The surface covered by the nanobody lay across helices and neighbouring loops of its target, a winged helix-turn-helix domain-containing protein, and mixed charged side chains with aromatic ones. All structures and outcomes described here were computed, and none was measured.

Target sequence: MRYSGDWMSLVDDRILEYIHENESGSPKEIMEEGRLQYSRQHVARRCRKLAEKGLLKHLGNAVYMITNEGEAYLEGRLDTQNWVYINNGDGSATSGVEDSKSSSEEQES

Starting nanobody: QLQLVESGGGLVQAGGSMRLSCAASRNTADDNIGWHRQAPGKQRELVAKILSGGILYADSVKGRFTISRDNTKNTVYLQMNSLKVEDTAVYYCAAYSFDEYQHYWGQGTQVTVSS

Here is the predicted structure of the unmutated complex.
């Protein structure tokens, strides 16, 4: 489903999910509305790490928004260990570049 | 469809500098574009990438490498300074189109750093 790098933990997913749902968020809002078990300081530290890694963008005043990369991660389209994009096909993404195009044309679910 | 062509690789002494270029066949301003590398026997890893909201660098190259873009030439550059032997790898230009859900890779260019 998601392909999380070793540098990530569950709190990162909760942060990204909250911000994706709400368009933006601060550590205070994420902690209070996201039902997190970590301190605001820990959430703030993770937000900074997620922004450093390109999954969030810092807007100022401790407010963050999700990037296209963060959305791709949540949807299982970005591997944050290897930083490669995963096709929505099976496991042969690199082998059949155009060949898998016709078969994947109709895989809507 | 997007074609990516890397150039600028070669042999360089440790501590030296080198600039790689990636020419794109179309405008990539809305695409995620940057560089990965693969050393012998290792998995491909991120080096640097221009993201929708900023620039991402791998921890191992931060402060030494700089990615930049010339929109008039559809070209992305990787300036590599203070090169180390462990930077030896094949460097690939890579782009991802969020509109097409499609990843594109160049053929790679070899960078060899000798001590």
């Amino acid at each position: 489903m998601r392909y999380s790098g070793d540098w990530m933990s569950l709190v990162d997913d909760r942060i990204l999910e909250y911000i994706h749902e709400n368009e933006s968020g601060s550590p205070k809002e994420i902690m209070e509305e996201g039902r997190l078990q970590y301190s605001r300081q820990h959430v703030a530290r993770r937000c900074r790490k997620l922004a450093e890694k390109g999954l969030l963008k810092h807007l100022g005043n401790a407010v963050y928004m999700i990037t296209n990369e963060g959305e791709a991660y949540l949807e299982g389209r970005l591997d944050t260990q290897n930083w490669v994009y995963i096709n929505n096909g099976d496991g042969s993404a690199t082998s059949g570049v155009e060949d898998s195009k016709s078969s994947s044309e109709e895989q809507e679910s | 469809q997007l074609q990516l062509v890397e150039s600028g690789g070669g042999l360089v002494q440790a501590g030296g500098s080198m600039r790689l270029s990636c020419a794109a066949s179309r405008n990539t301003a809305d695409d995620n574009i940057g560089w990965h590398r693969q050393a012998p026997g290792k998995q491909r890893e991120l080096v640097a990438k221009i993201l929708s909201g900023g620039i991402l660098y791998a921890d191992s190259v931060k402060g030494r490498f700089t990615i930049s873009r010339d929109n008039t030439k559809n070209t992305v550059y990787l300036q590599m300074n203070s090169l180390k032997v462990e930077d030896t790898a094949v460097y690939y230009c890579a782009a991802y189109s969020f509109d097409e859900y499609q990843h594109y890779w160049g053929q790679g260019t070899q960078v060899t750093v000798s001590s």

In the starting model, the binder's CDR1 and CDR2 loops met E69 on a target helix. CDR3 reached that helix and target loop residues R77 and Y85, while the framework lay against target W83 and V84. Each candidate was made from, and compared with, the incumbent, meaning the best design so far.

## Candidate 1: N32L and S52M

Binder N32 in CDR1 hydrogen-bonded to target E69 and Y85, and S52 in CDR2 bonded to E69 through both backbone and side chain. Replacing them with leucine and methionine greatly reduced predicted binding. No reliable pose emerged, plausibly because neither new side chain could hydrogen-bond well to a carboxylate.

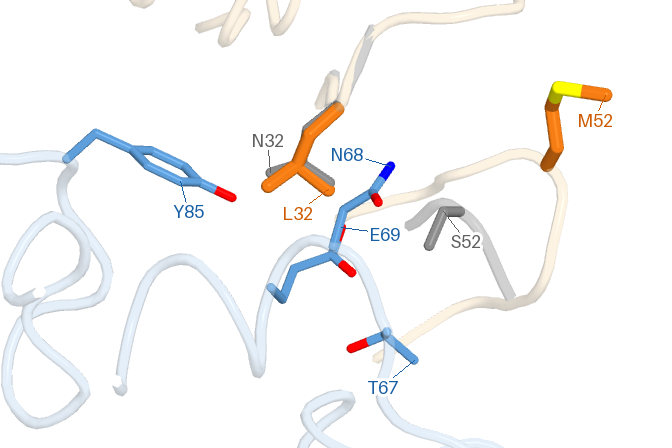
N32L and S52M are overlaid on the earlier pose near target E69 and Y85, with old side chains gray, new ones orange and target residues blue. Only one of the repeated predictions is pictured each time, with dashes for its possible hydrogen bonds; only those that persist from model to model count as bonds in the text.

## Candidate 2: L51T and G53L

In CDR2, L51 rested against target E69, while G53 had no steady partner. With threonine and leucine in their places, predicted binding was sharply reduced. The binder could not be placed with confidence, so the cause remained unclear.

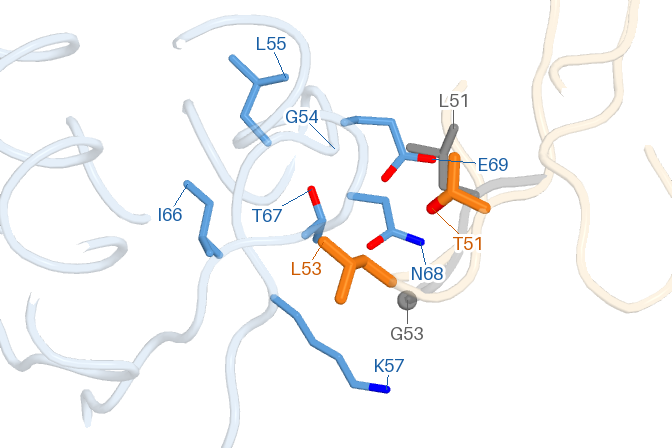
L51T and G53L are overlaid on the earlier pose near target K57, T67 and E69.

## Candidate 3: L51H and L56Q

Two CDR2 leucines, L51 against target E69 and L56 against target W83, became histidine and glutamine. Predicted binding was reduced, and the pose was uncertain. Nonpolar packing may have been lost at either position.

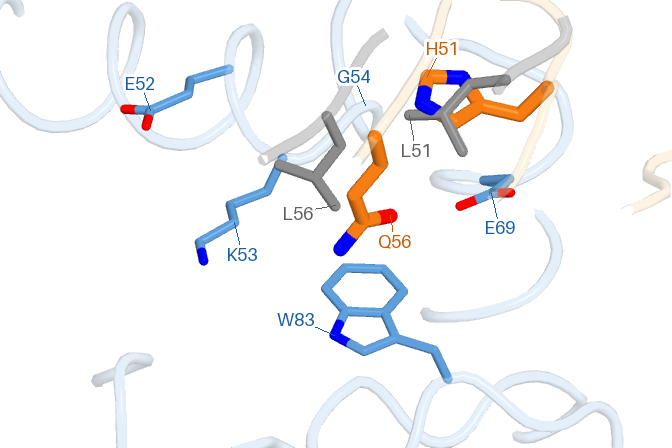
L51H and L56Q are shown with target K53, E69 and W83.

## Candidate 4: F98L

Leucine replaced F98, a CDR3 residue lying against target N68, E69 and Y85. Predicted binding was essentially unchanged, and the starting design remained the incumbent. L98 only grazed Y85, and the shifted binder lost hydrogen bonds to target R77 and W83. The contacts did not explain why these losses were tolerated.

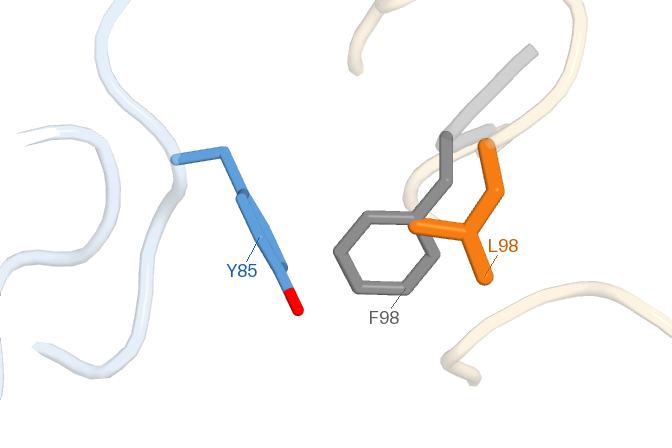
F98L is shown beside target Y85, with the old binder overlaid on the new pose.

## Candidate 5: G53V

Binder G53, which had no lasting target contact, became valine. This greatly improved predicted binding, and the candidate became the incumbent. In a shifted pose, V53 packed against K57 on a target strand, although framework W105 left target V84. Valine probably supplied a nonpolar surface for the hydrocarbon part of the lysine.

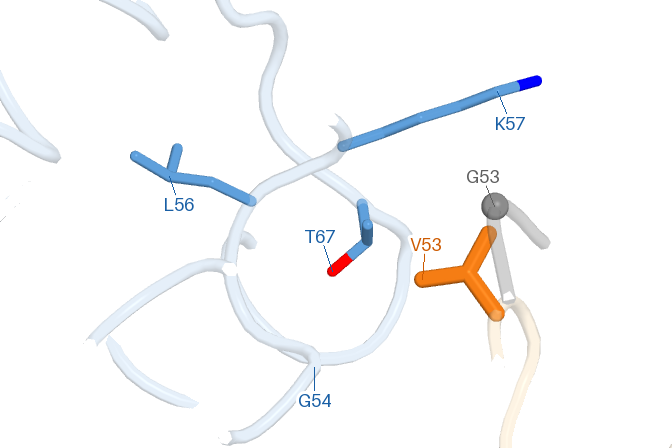
G53V is shown with target G54, K57 and T67.

## Candidate 6: F98H

Histidine took the place of binder F98, which still touched target N68, E69 and Y85. Predicted binding was strongly reduced. H98 kept N68 and Y85 but lost E69, suggesting that a smaller, more polar ring fitted this pose less well.

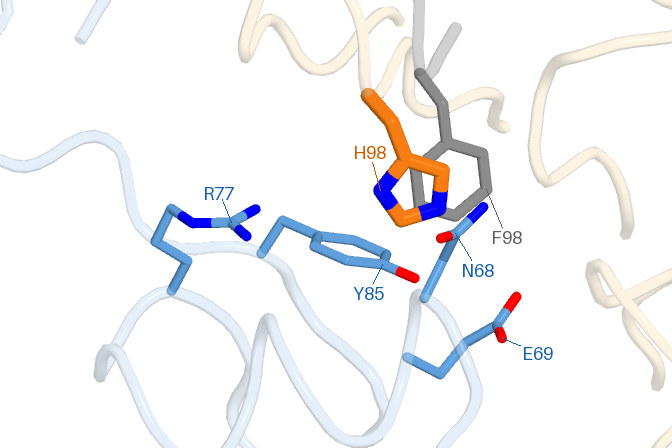
F98H is shown among target N68, E69, R77 and Y85.

## Candidate 7: N32S and S52T

Binder N32, hydrogen-bonded to target E69 and Y85, became serine, and S52, bonded to E69, became threonine. Together they improved predicted binding, and both were carried forward. As the pose shifted, S32 kept only the Y85 contacts, while T52 preserved the bonds to E69. Small hydroxyl side chains apparently suited this region, though neither replacement could be credited alone.

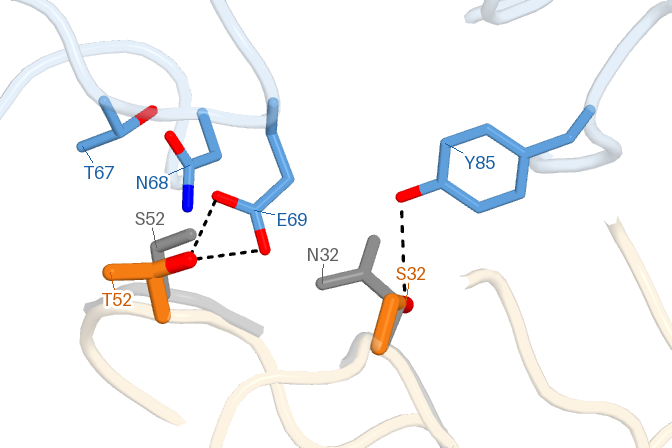
N32S and S52T are shown near target E69 and Y85, with the old binder overlaid on the new pose.

## Candidate 8: L56F and Y96F

Phenylalanine replaced both binder L56, which touched target W83, and Y96 in CDR3, which hydrogen-bonded to target R77 and leaned on Y85. A large reduction in predicted binding followed, with no dependable pose. Extra bulk at 56 or the missing hydroxyl at 96 could have been responsible.

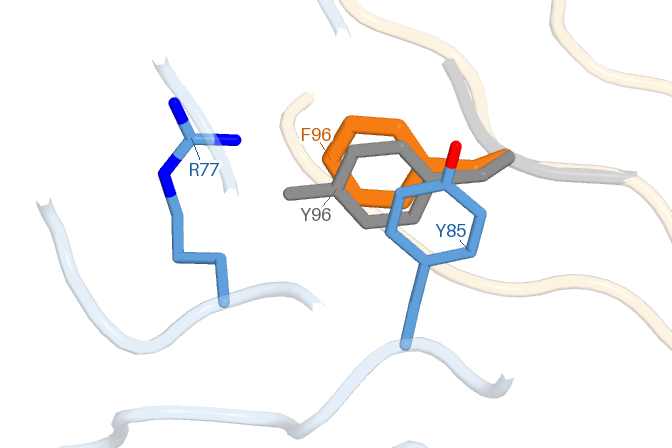
Y96F is overlaid on the earlier pose beside target R77 and Y85.

## Candidate 9: F98I

Binder F98, spanning target N68, E69 and Y85, was changed to isoleucine. Predicted binding was greatly reduced. I98 reached only N68, although the shifted binder gained contacts with target V84 and Y85 elsewhere. The branched side chain probably lacked the reach of the ring.

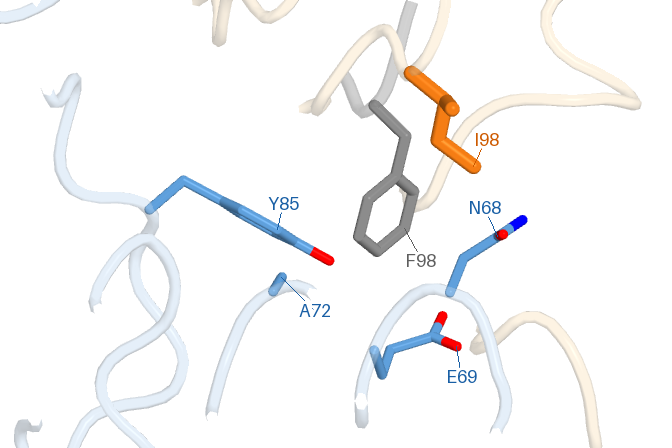
F98I is shown with target N68, E69, A72 and Y85.

## Candidate 10: Y96M

Methionine was substituted for binder Y96, the partner of target R77 and Y85. The replacement reduced predicted binding. M96 still touched Y85 but made no bond to R77, and binder S32 and F98 slipped off Y85. Tyrosine may have helped to hold its neighbours in position.

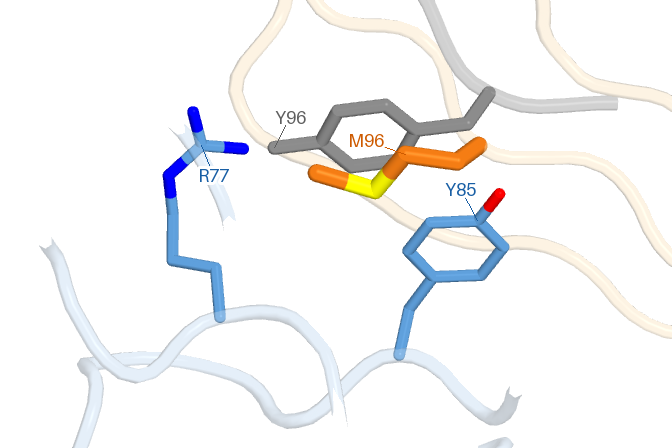
Y96M is shown beside target R77 and Y85.

## Candidate 11: H103Q

H103 in CDR3, by now only brushing target Y85 and N87, became glutamine. Predicted binding improved, making this the incumbent. Q103 packed against Y85 and hydrogen-bonded to its backbone, and binder W105 regained target V84. The flexible amide probably reached the loop backbone more easily than the ring had.

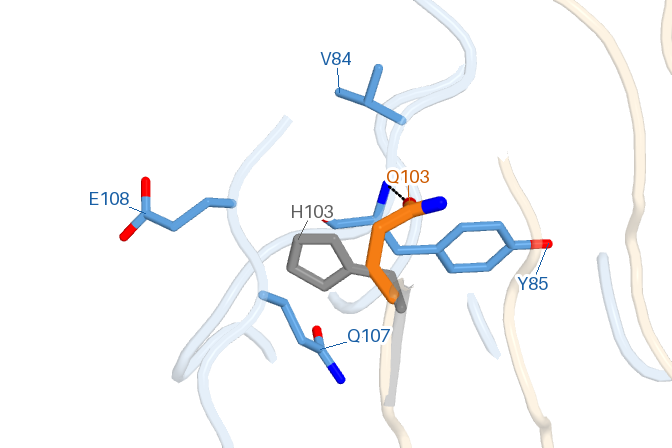
H103Q is shown near target V84 and Y85, with the old binder overlaid on the new pose.

## Candidate 12: F98I alongside Q103

Isoleucine again replaced binder F98, which touched target N68, E69 and Y85 in the new incumbent too. Predicted binding was reduced. As before, I98 retained only N68, supporting the inference that the ring was useful for bridging helix and loop.

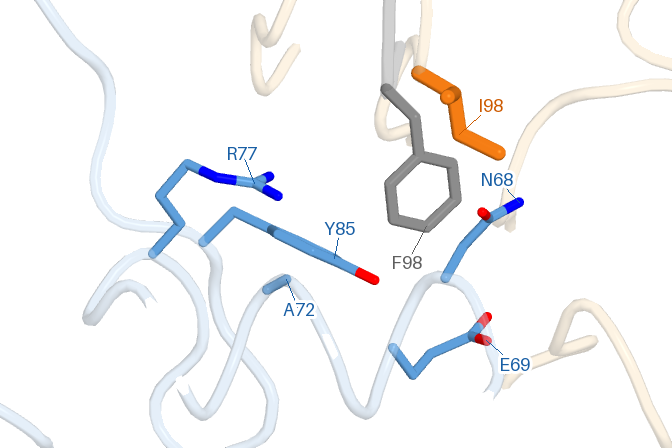
F98I is shown with target N68, E69, R77 and Y85.

## Candidate 13: Q103R

Binder Q103, which lay against target Y85 and bonded to its backbone, became arginine. The result was reduced predicted binding. R103 kept those contacts and added others with target N87, so the contacts alone gave no explanation. Its charge or the shift in pose may have carried a cost.

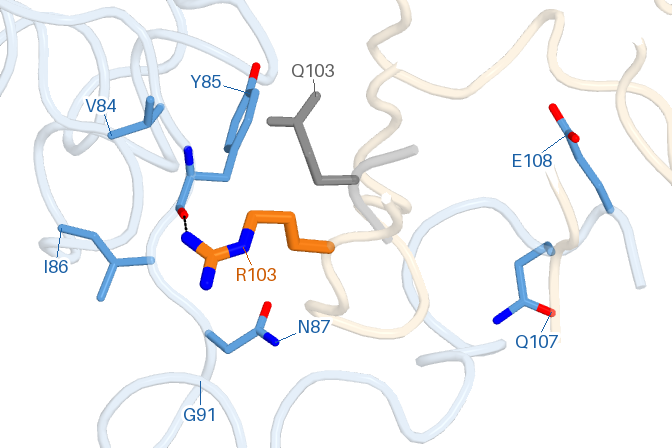
Q103R is shown with target V84, Y85 and N87.

## Candidate 14: S32N and Y101G

Binder S32, now simply resting on target Y85, reverted to asparagine, and Y101 in CDR3, against target R77, became glycine. Predicted binding stayed about level, and the incumbent was retained. N32 hydrogen-bonded to target E69 and Y85, G101 lost R77, and the shifted binder gained bonds to the backbone of target N82 and W83. Gains and losses may have cancelled.

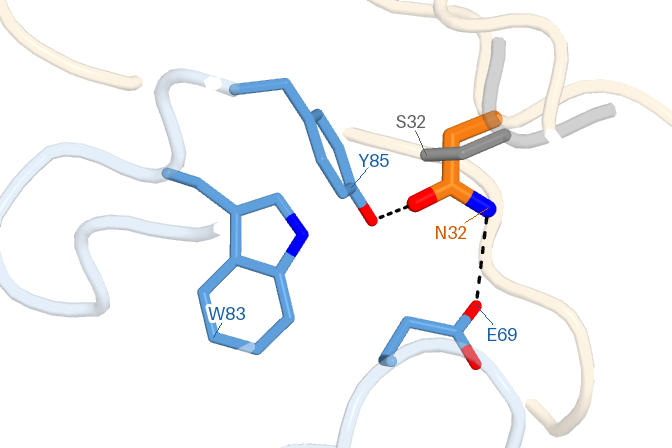
S32N is shown with target E69, W83 and Y85.

## Candidate 15: V53A and Q103E

Alanine replaced binder V53, against target K57, and glutamate replaced Q103, bonded to the backbone of target Y85. The pair left predicted binding practically unchanged and was not kept. Both new residues preserved the old contacts, which probably explained the tolerance.

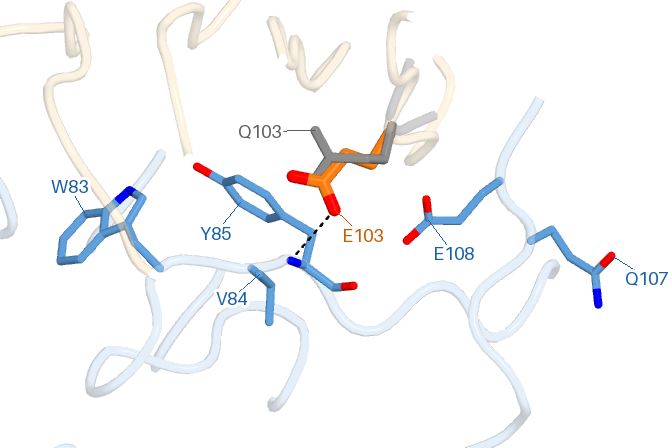
Q103E is shown near target W83, V84 and Y85.

## Candidate 16: Y96W

Binder Y96, bonded to target R77 and packed against Y85, was enlarged to tryptophan. Predicted binding was reduced. W96 maintained the packing without the hydrogen bond, suggesting that an aromatic ring alone was insufficient.

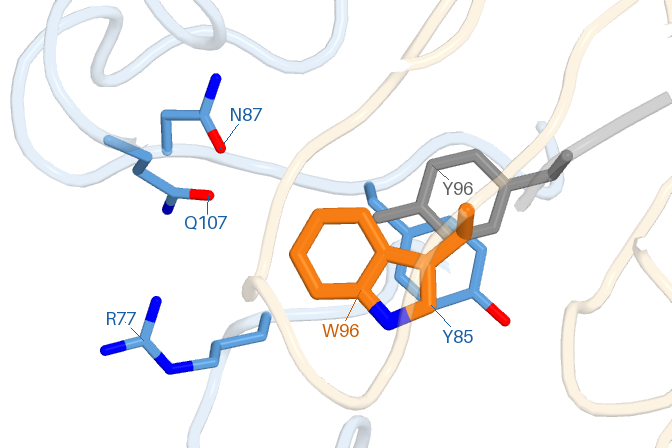
Y96W is shown with target R77, Y85 and N87.

## Candidate 17: Y96E

The same binder tyrosine, contacting target R77 and Y85, was exchanged for glutamate. This sharply reduced predicted binding. E96 touched Y85 but formed no salt bridge with R77, and binder S32 lost its packing. An unpaired charge at the interface was a likely penalty.

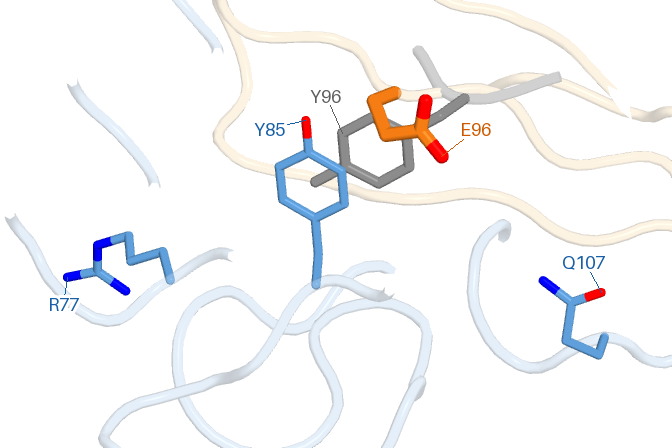
Y96E is shown beside target R77 and Y85.

## Candidate 18: S32R and E100D

Binder S32, against target Y85, became arginine, and E100 in CDR3, without a steady partner, became aspartate. Predicted binding was greatly reduced. R32 formed a salt bridge with target E69 and D100 stayed unengaged, but binder F98 lost E69 and Y101 lost target R77. The long arginine may have displaced CDR3, although its effect was not isolated.

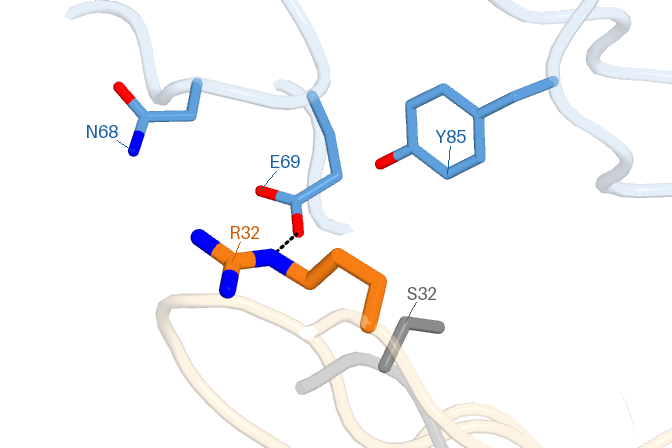
S32R is shown with target N68, E69 and Y85.

## Candidate 19: T52F and Q102N

Phenylalanine replaced binder T52, hydrogen-bonded to target E69, and asparagine replaced Q102, a CDR3 residue with no stable contact. Predicted binding was heavily reduced. F52 kept only its backbone bond to E69, and N102 merely grazed target N87. Loss of the hydroxyl was a plausible cause, but Q102N could not be excluded.

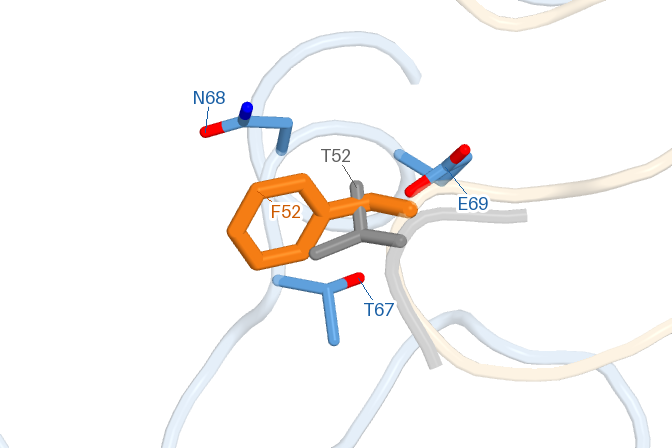
T52F is shown with target T67, N68 and E69.

## The resulting design

Candidate 11 was the best overall, carrying N32S, S52T, G53V and H103Q. Its interface was modelled with confidence, and its predicted binding was greatly improved over the start.

Final nanobody: QLQLVESGGGLVQAGGSMRLSCAASRNTADDSIGWHRQAPGKQRELVAKILTVGILYADSVKGRFTISRDNTKNTVYLQMNSLKVEDTAVYYCAAYSFDEYQQYWGQGTQVTVSS

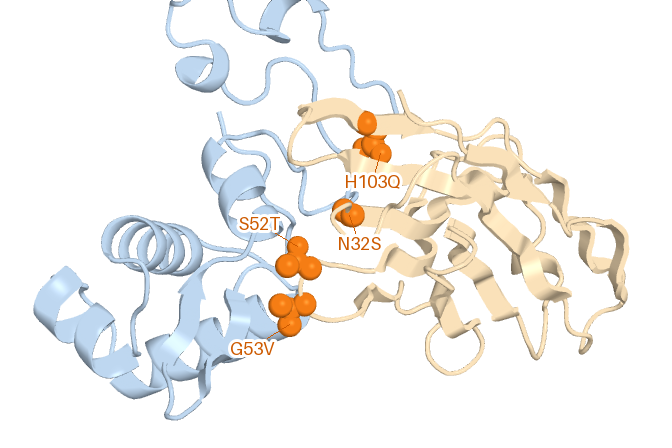
The final complex is shown with the target pale blue, the binder pale orange and side chains that differ from the start as orange spheres.

## What the target asked of a binder

Around target E69, the predictions favored small polar side chains at binder positions 32 and 52, with a hydroxyl at 52 and leucine at 51. Against target K57 they favored a small nonpolar residue at 53. Valine gave a large gain there, and alanine was tolerated in a paired replacement.

Along the target loops, the preferred binder residues were tyrosine at 96 for target R77 and Y85, phenylalanine at 98 to span N68, E69 and Y85, and glutamine, or possibly glutamate, at 103 for the Y85 backbone. Binder H36, L46 and L56 engaged target W83, while W105 covered target V84 and Y101 met target R77.

The predictions disfavored replacing binder Y96, placing arginine at 103, and putting histidine or isoleucine at 98, although leucine there was neutral in the starting design. Paired replacements also argued, less directly, against bulky residues at 32 and 52 and against disturbing L51 and L56. An added contact, even a salt bridge, did not guarantee improved predicted binding.